# Redesigning a minibinder against a Flavobacterium META domain protein

The target was the META domain-containing protein from Flavobacterium sp.

Target sequence: MKKIIKYLAFFTLLLSIINCKPKTSQQNPETNQNNLKRVWMLVEFQNFKKEDLVKNKAQMNLTDLKNPKANMGCNQISFQIELEQNKIKFMNLRSTRMFCENAMELENAFSKSLEQFNSYLLEGQKLILKNEKNEKIVFVAQDWD

Starting binder: DEYYYYPYYIYSKYNDDFGEKYYKKPISKKQYLKMLLYYYKNPDNEKEQEFYYKLIQKFLKSQ

Co-folded model of the target and the binder:
């Protein structure tokens, strides 16, 4: 009788441990959208030197996902995005038509390539876009401290 | 007293709306011509290229 009671108490304790599963943090589309709602400073794109990206203050502003914008040092580029899990689609790119001698190459390259990027990854303070060729665009959060 | 301006209207390869609105700040003749030639050579579509071609022709006639 006493051995059976010890076994039952031990078995009950074991069941409590087995049933205590760590809660998996589920990331939903709204949580990912909130993490995207920042100003993203461009730090890696094609063969452009990081110094030139920084000098141009090249950035993508996603603080309002209904009105996303980018600026590569000259024109305002506006577009639409669609988000589904880890996928992103850039659509309907529009820009103003100023001319800035030291920004046109970067702006043109960014505007022509952006729609080919179809996935995103948030890694701490980084936003990484990838295309089907595994080429990437890397941003860091402007408010990274 | 001729003043040159950047187009204000947003251009798009998916939209054939080419605005007649312009920025209010004047730019130099040289800067205006550089802008015209750049977008004529680097259009989003044929309608944008035609728009800048017409602006170039108008510019040449005014000289």
């Amino acid at each position: 009788m006493k051995k059976i009671i010890k076994y039952l108490a031990f078995f009950t304790l074991l069941l409590s441990i087995i049933n205590c599963k760590p809660k998996t943090s589920q990331q939903n589309p709204e949580t990912n959208q909130n993490n995207l709602k920042r100003v993203w400073m461009l730090v890696e794109f094609q063969n452009f030197k990081k110094e030139d990206l920084v000098k141009n203050k090249a950035q993508m502003n996603l603080t309002d996902l209904k009105n996303p914008k980018a600026n590569m040092g000259c024109n305002q580029i506006s577009f639409q995005i669609e988000l589904e899990q880890n996928k992103i689609k850039f659509m309907n790119l529009r820009s103003t038509r100023m001319f800035c001698e030291n920004a046109m190459e970067l702006e043109n390259a960014f505007s022509k390539s952006l729609e080919q990027f179809n996935s995103y990854l948030l890694e701490g303070q980084k936003l990484i876009l990838k295309n089907e060729k595994n080429e990437k665009i890397v941003f860091v959060a402007q408010d990274w401290d | 007293d001729e003043y040159y301006y950047y187009p204000y209207y947003i251009y798009s390869k998916y939209n054939d709306d080419f605005g007649e609105k312009y920025y209010k700040k004047p730019i130099s003749k040289k800067q205006y011509l550089k802008m015209l030639l750049y977008y004529y050579k680097n259009p989003d579509n044929e309608k944008e290229q035609e728009f800048y071609y017409k602006l170039i022709q108008k510019f040449l006639k005014s000289q």

All structures were modeled, so every effect on binding is a prediction, not a measurement.

## The first helix and loops facing target M98 and F99

The first candidate, P7S, K34L, M35I and Y38K, was predicted to diminish binding sharply. In the template (the best design so far, here the starting binder), K34, M35 and Y38 lay against target F99. K34 also formed a salt bridge with target E101, and Y38 reached target M104. The candidate could not be placed reliably, perhaps because leucine cannot pair with a charge and lysine covers a nonpolar patch poorly.

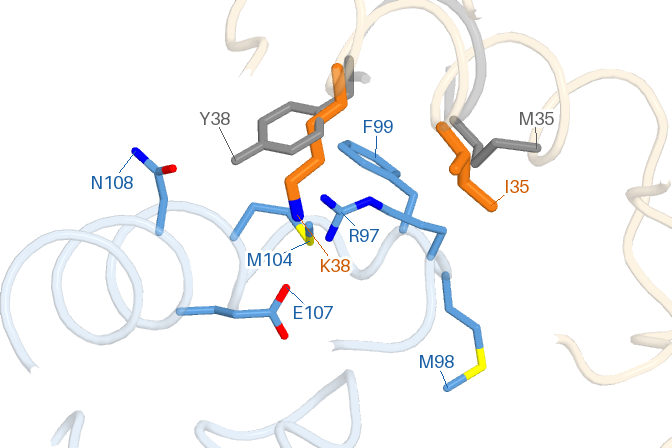
M35I and Y38K are overlaid on the template's pose near target F99 and M104, with old side chains gray, new ones orange and target residues blue. Dashes in these pictures mark polar contacts in a single prediction; the description keeps to bonds found in a majority of the models.

With Y6H, P7F, Y23W and Y39R, the design was expected to be a weaker binder. All three tyrosines had touched target M98, and Y39 had hydrogen-bonded to its backbone and to target N75. No dependable pose emerged to show which replacement mattered.

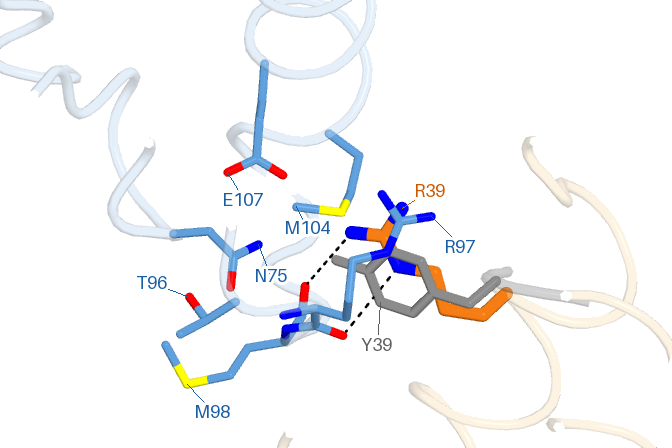
Y39R is shown with target N75, R97 and M98.

Y23V with Q31P was predicted to be damaging. The smaller V23 still touched target T96 but no longer M98, and P31 lost glutamine's hydrogen bond to the target F99 backbone. Binder Y6 lost its bond there too, and Y39 stopped packing against target M98. New contacts from binder Y6 and P7 to target R97 apparently did not compensate.

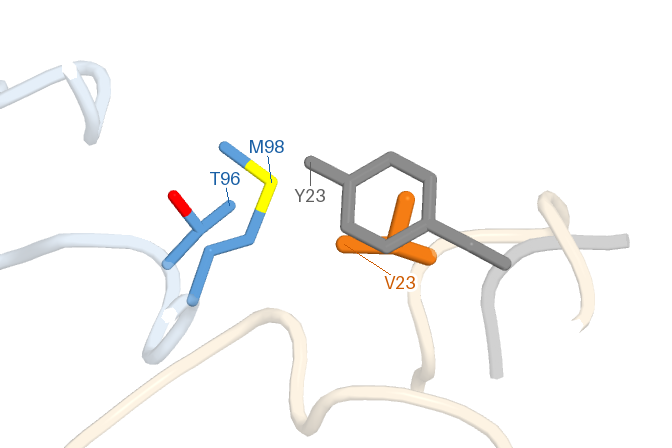
Y23V is shown beside target T96 and M98.

## Around target R97 and its neighbors

Y11L, Y14R and E48D were predicted to diminish binding greatly. Both tyrosines had only grazed the target, whereas E48 had formed a salt bridge with target R97. Aspartate keeps the charge but may lack the reach, although the pose was too uncertain to tell.

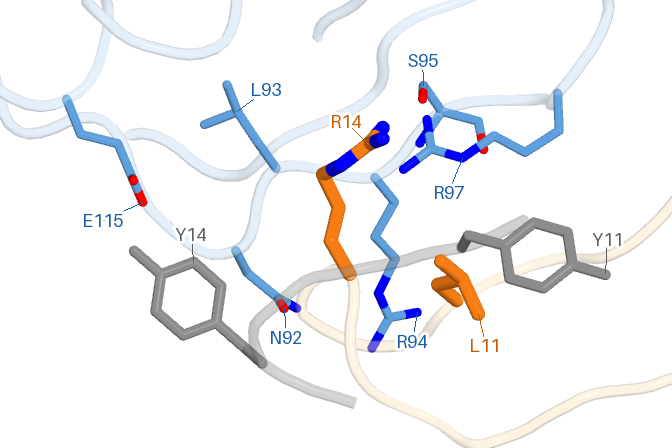
Y14R and Y11L are overlaid on the template's pose near target N92 through S95.

A candidate carrying I10W, Y39L and D44R was expected to be a much weaker binder. I10 had rested on target R94, while Y39 packed against target R97 and D44 paired with its charge. No clear binding mode remained. Plausibly R44 repelled that arginine, and leucine cannot supply tyrosine's side-chain hydrogen bonds.

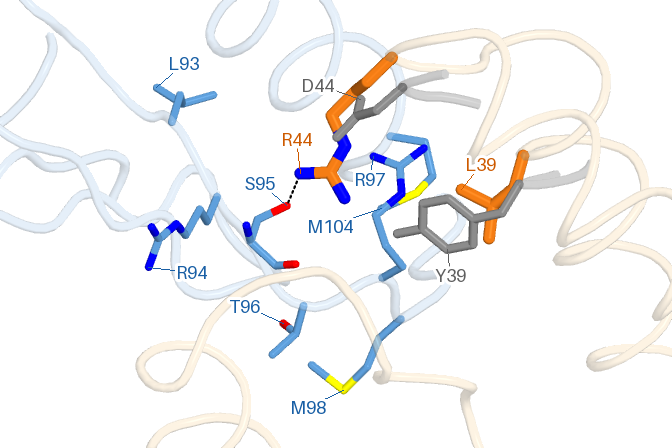
Y39L and D44R are shown with target R94, R97 and M98.

Y6M plus Y38L was predicted to be severely damaging. The binder's Y6 ring had covered target M98 and F99, and Y38 had covered target F99 and M104. Both replacements are hydrophobic, yet the pose became unreliable, suggesting that shape or hydrogen bonding also mattered at one or both positions.

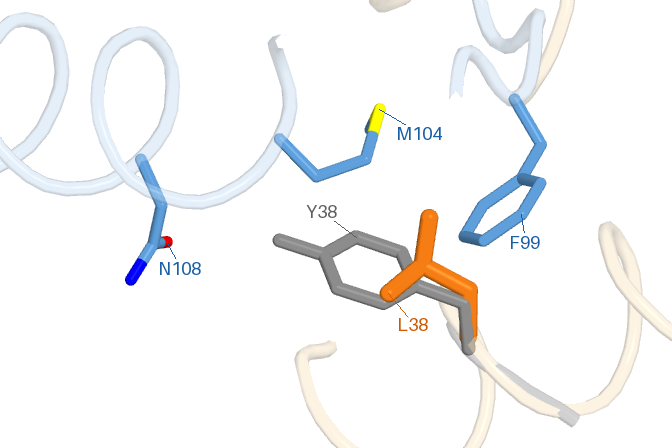
Y38L is overlaid on the template's pose beside target F99, M104 and N108.

Combining P7A, Y11F, K34R and Y39L was predicted to diminish binding substantially. P7 and Y11 had offered little contact, and K34R kept the positive charge that faced target E101. The new contacts were unresolved, but removing Y39's hydrogen bonds seemed the likeliest cause.

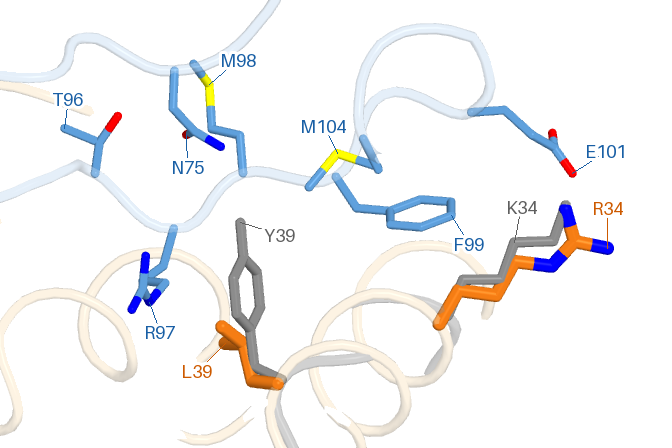
Y39L and K34R are overlaid on the template's pose near target N75, M98 and E101.

Y11L, Y14F, Q31I and Y39K gave what was expected to be a far weaker binder. Isoleucine cannot reproduce Q31's hydrogen bond to the target F99 backbone, and K39 would put a positive charge beside target R97. Either might explain why no convincing complex formed.

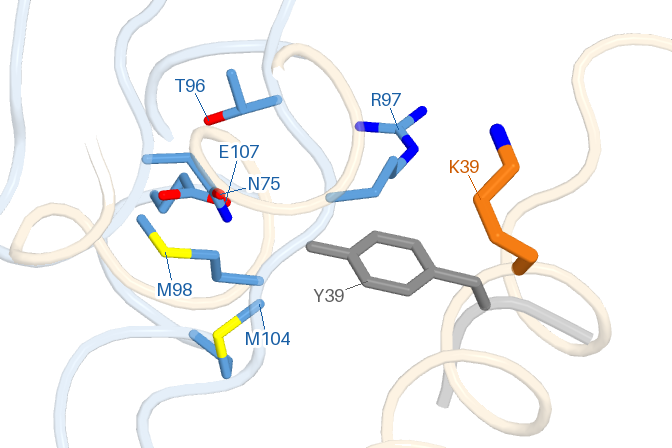
Y39K is overlaid on the template's pose near target N75, R97 and M98.

S12D with M35N was predicted to boost binding, and this candidate became the template. In the binder's first strand, S12 had leaned on target R94, while D12 only brushed target R94 through T96. In the first helix, N35 exchanged methionine's packing on target F99 for a hydrogen bond to the target R97 backbone. That bond, or an acid near target R94, may have helped, but neither replacement was tested alone.

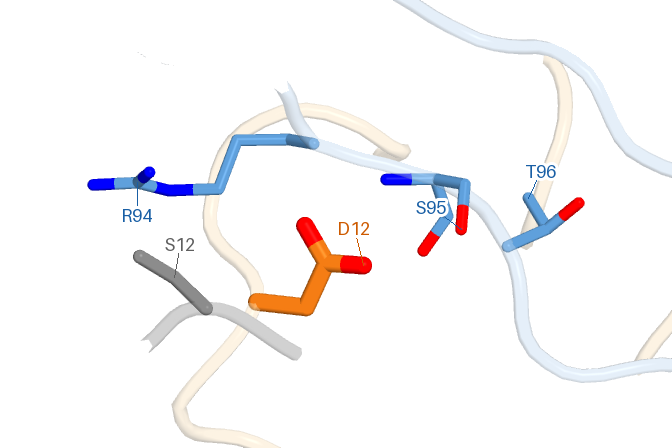
S12D is shown near target R94, S95 and T96, with the old binder overlaid on the new pose.

## The strands and loops facing target N92 through T96

F18Q and Y39Q together were predicted to be highly damaging. F18, in the binder's second strand, had nestled against target Q76 and T96, and Y39 against target R97 and M98. The candidate had no trustworthy pose. Glutamine can hydrogen-bond, but it probably could not substitute for a broad aromatic face.

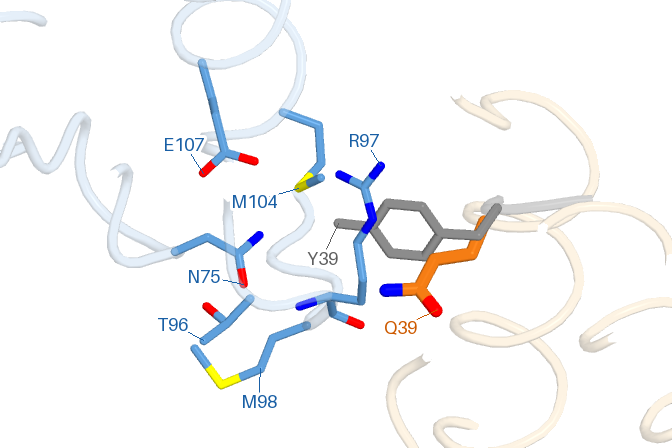
Y39Q is overlaid on the template's pose near target N75, R97 and M98.

The candidate with Y6F, D12H and Y14F was expected to be a much weaker binder. Y6 had hydrogen-bonded to the target F99 backbone, and Y14 had lain against target R94. Their rings survived, so the missing hydroxyls or the lost D12 charge were possible causes, but the model offered no firm placement.

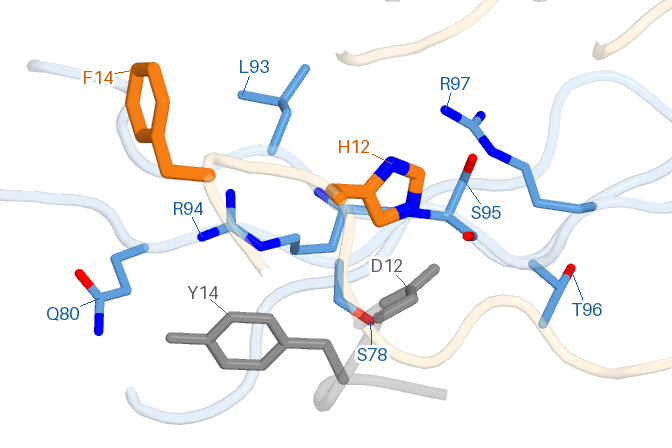
D12H and Y14F are overlaid on the template's pose near target R94, S95 and T96.

Y14Q, N15S, F18S and Y39R were predicted to diminish binding heavily. N15 had made only marginal contact, but the other replacements stripped rings from target R94, T96 and M98. The pose was again indeterminate, possibly through lost packing and repulsion between binder R39 and target R97.

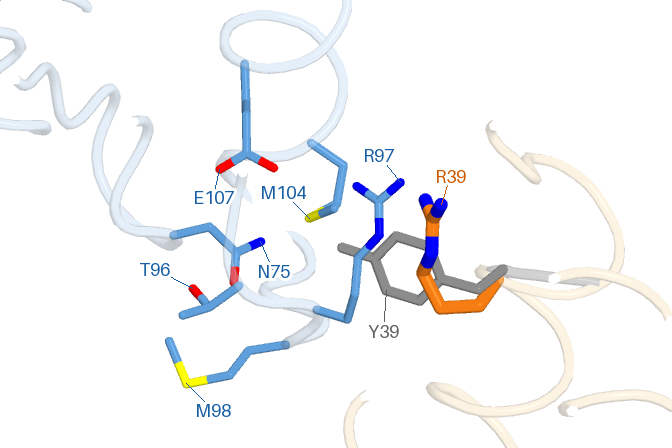
Y39R is overlaid on the template's pose near target T96, R97 and M98.

Y5E, Y14N, N35L and Q49K were predicted to be damaging. Binder positions 5 and 49 had no lasting contact before or after, and N14 lost tyrosine's contact with target R94. L35 packed against target M98 and F99 instead of bonding to the R97 backbone. The pose shifted, and binder Q31 lost its hydrogen bond and F18 its contact with target T96, so the added packing apparently fell short.

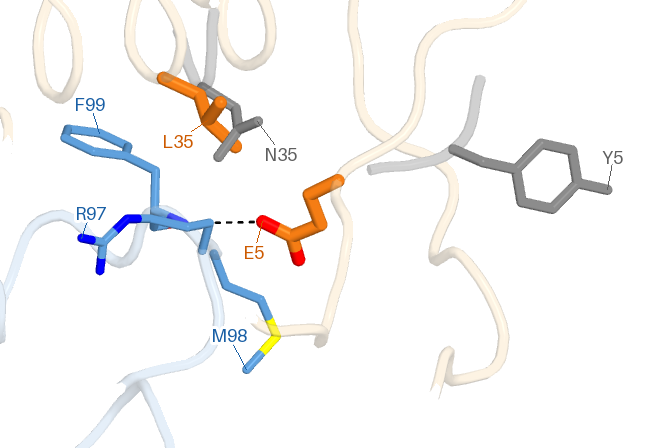
N35L and Y5E are shown with target R97, M98 and F99.

## The second helix and the binder's periphery

Y3E, N45S and Y52F were predicted to be advantageous and were carried forward. Binder positions 3 and 45 made no steady contact, but F52 in the second helix settled against target R97, which tyrosine had only skimmed.

The binder also moved. Y8 met target T96, and Y9 and Y11 made backbone hydrogen bonds with target R97 and S95, as neighboring strands do in a sheet. Binder Y6 released target M98 and F99, and F18 left target T96. The strand pairing plausibly outweighed those losses, though no single replacement could be credited.

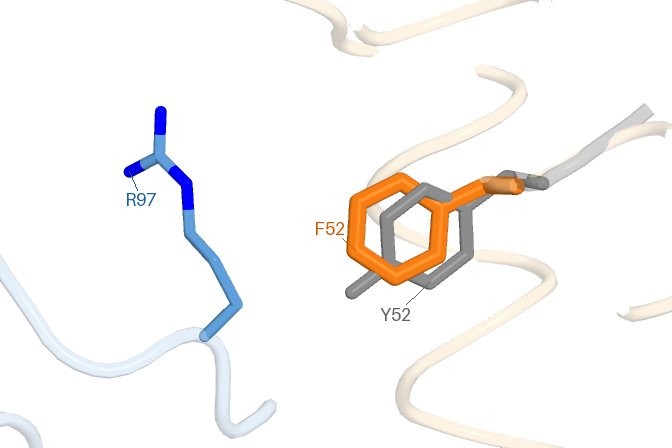
Y52F is shown beside target R97.

With Y8A, E48R and F52L, the candidate was expected to be a far weaker binder. Y8 had covered target T96 and M98, while E48 and F52 had held target R97 by charge and packing. None of the new residues kept steady contact, and backbone bonds from binder Y9 and K13 to target R97 and L93 disappeared, although Y23 gained contact with target T96. The original side chains may have kept the strands aligned.

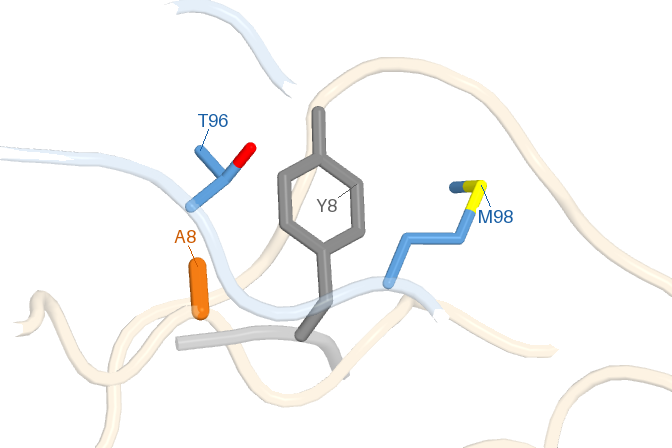
Y8A is shown with target T96 and M98.

Y14K, K21I, I27Y and E46P were predicted to boost binding and were kept. Y14 had packed against target N92, whereas K14 only grazed target N92 and L93. The other positions had no steady contact either way, and binder Y8 lost target T96. These contacts did not explain the gain.

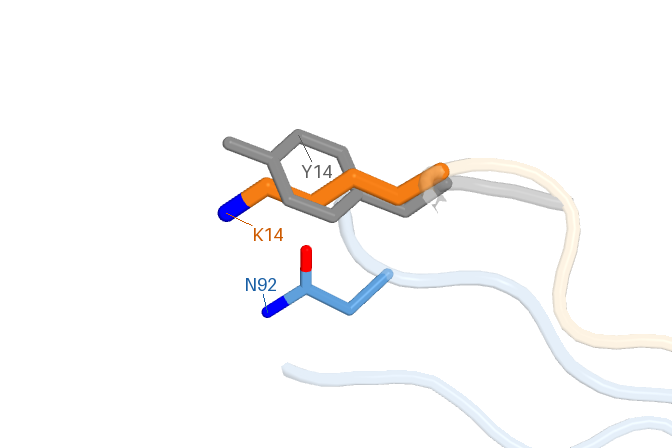
Y14K is shown next to target N92.

## The interface as a whole

The best design combined Y3E, S12D, Y14K, K21I, I27Y, M35N, N45S, E46P and Y52F. It was expected to be a much stronger binder than the start, with a confidently modeled interface.

Final binder: DEEYYYPYYIYDKKNDDFGEIYYKKPYSKKQYLKNLLYYYKNPDSPKEQEFFYKLIQKFLKSQ

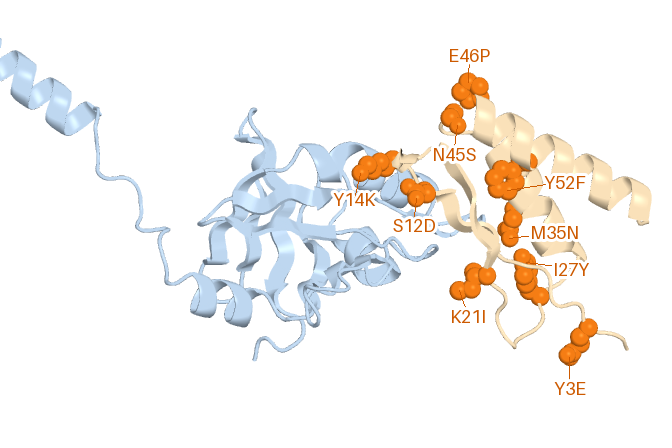
The final complex is shown with the target pale blue, the binder pale orange and the side chains that differ from the start as orange spheres.

The predictions favored a binder whose backbone, at Y9, Y11 and K13, paired with target R97, S95 and L93. Complementary charges accompanied that strand, with binder D12 meeting target R94 and K13 meeting target E115. Around target R97, the models favored acids at binder positions 44 and 48 and aromatic rings at 11, 39 and 52. Tyrosines at 8, 38 and 39 covered target M98, F99 and M104, while the amides of binder Q31 and, by this stage, N35 bonded to the target F99 backbone.

The predictions argued against positive charges near target R97, smaller side chains in place of those packing rings, and nonpolar residues at binder positions 31 and 35. Every candidate that replaced Y39 was predicted to bind more weakly, though each carried other replacements too, so keeping that tyrosine's ring and hydroxyl looked the safest choice.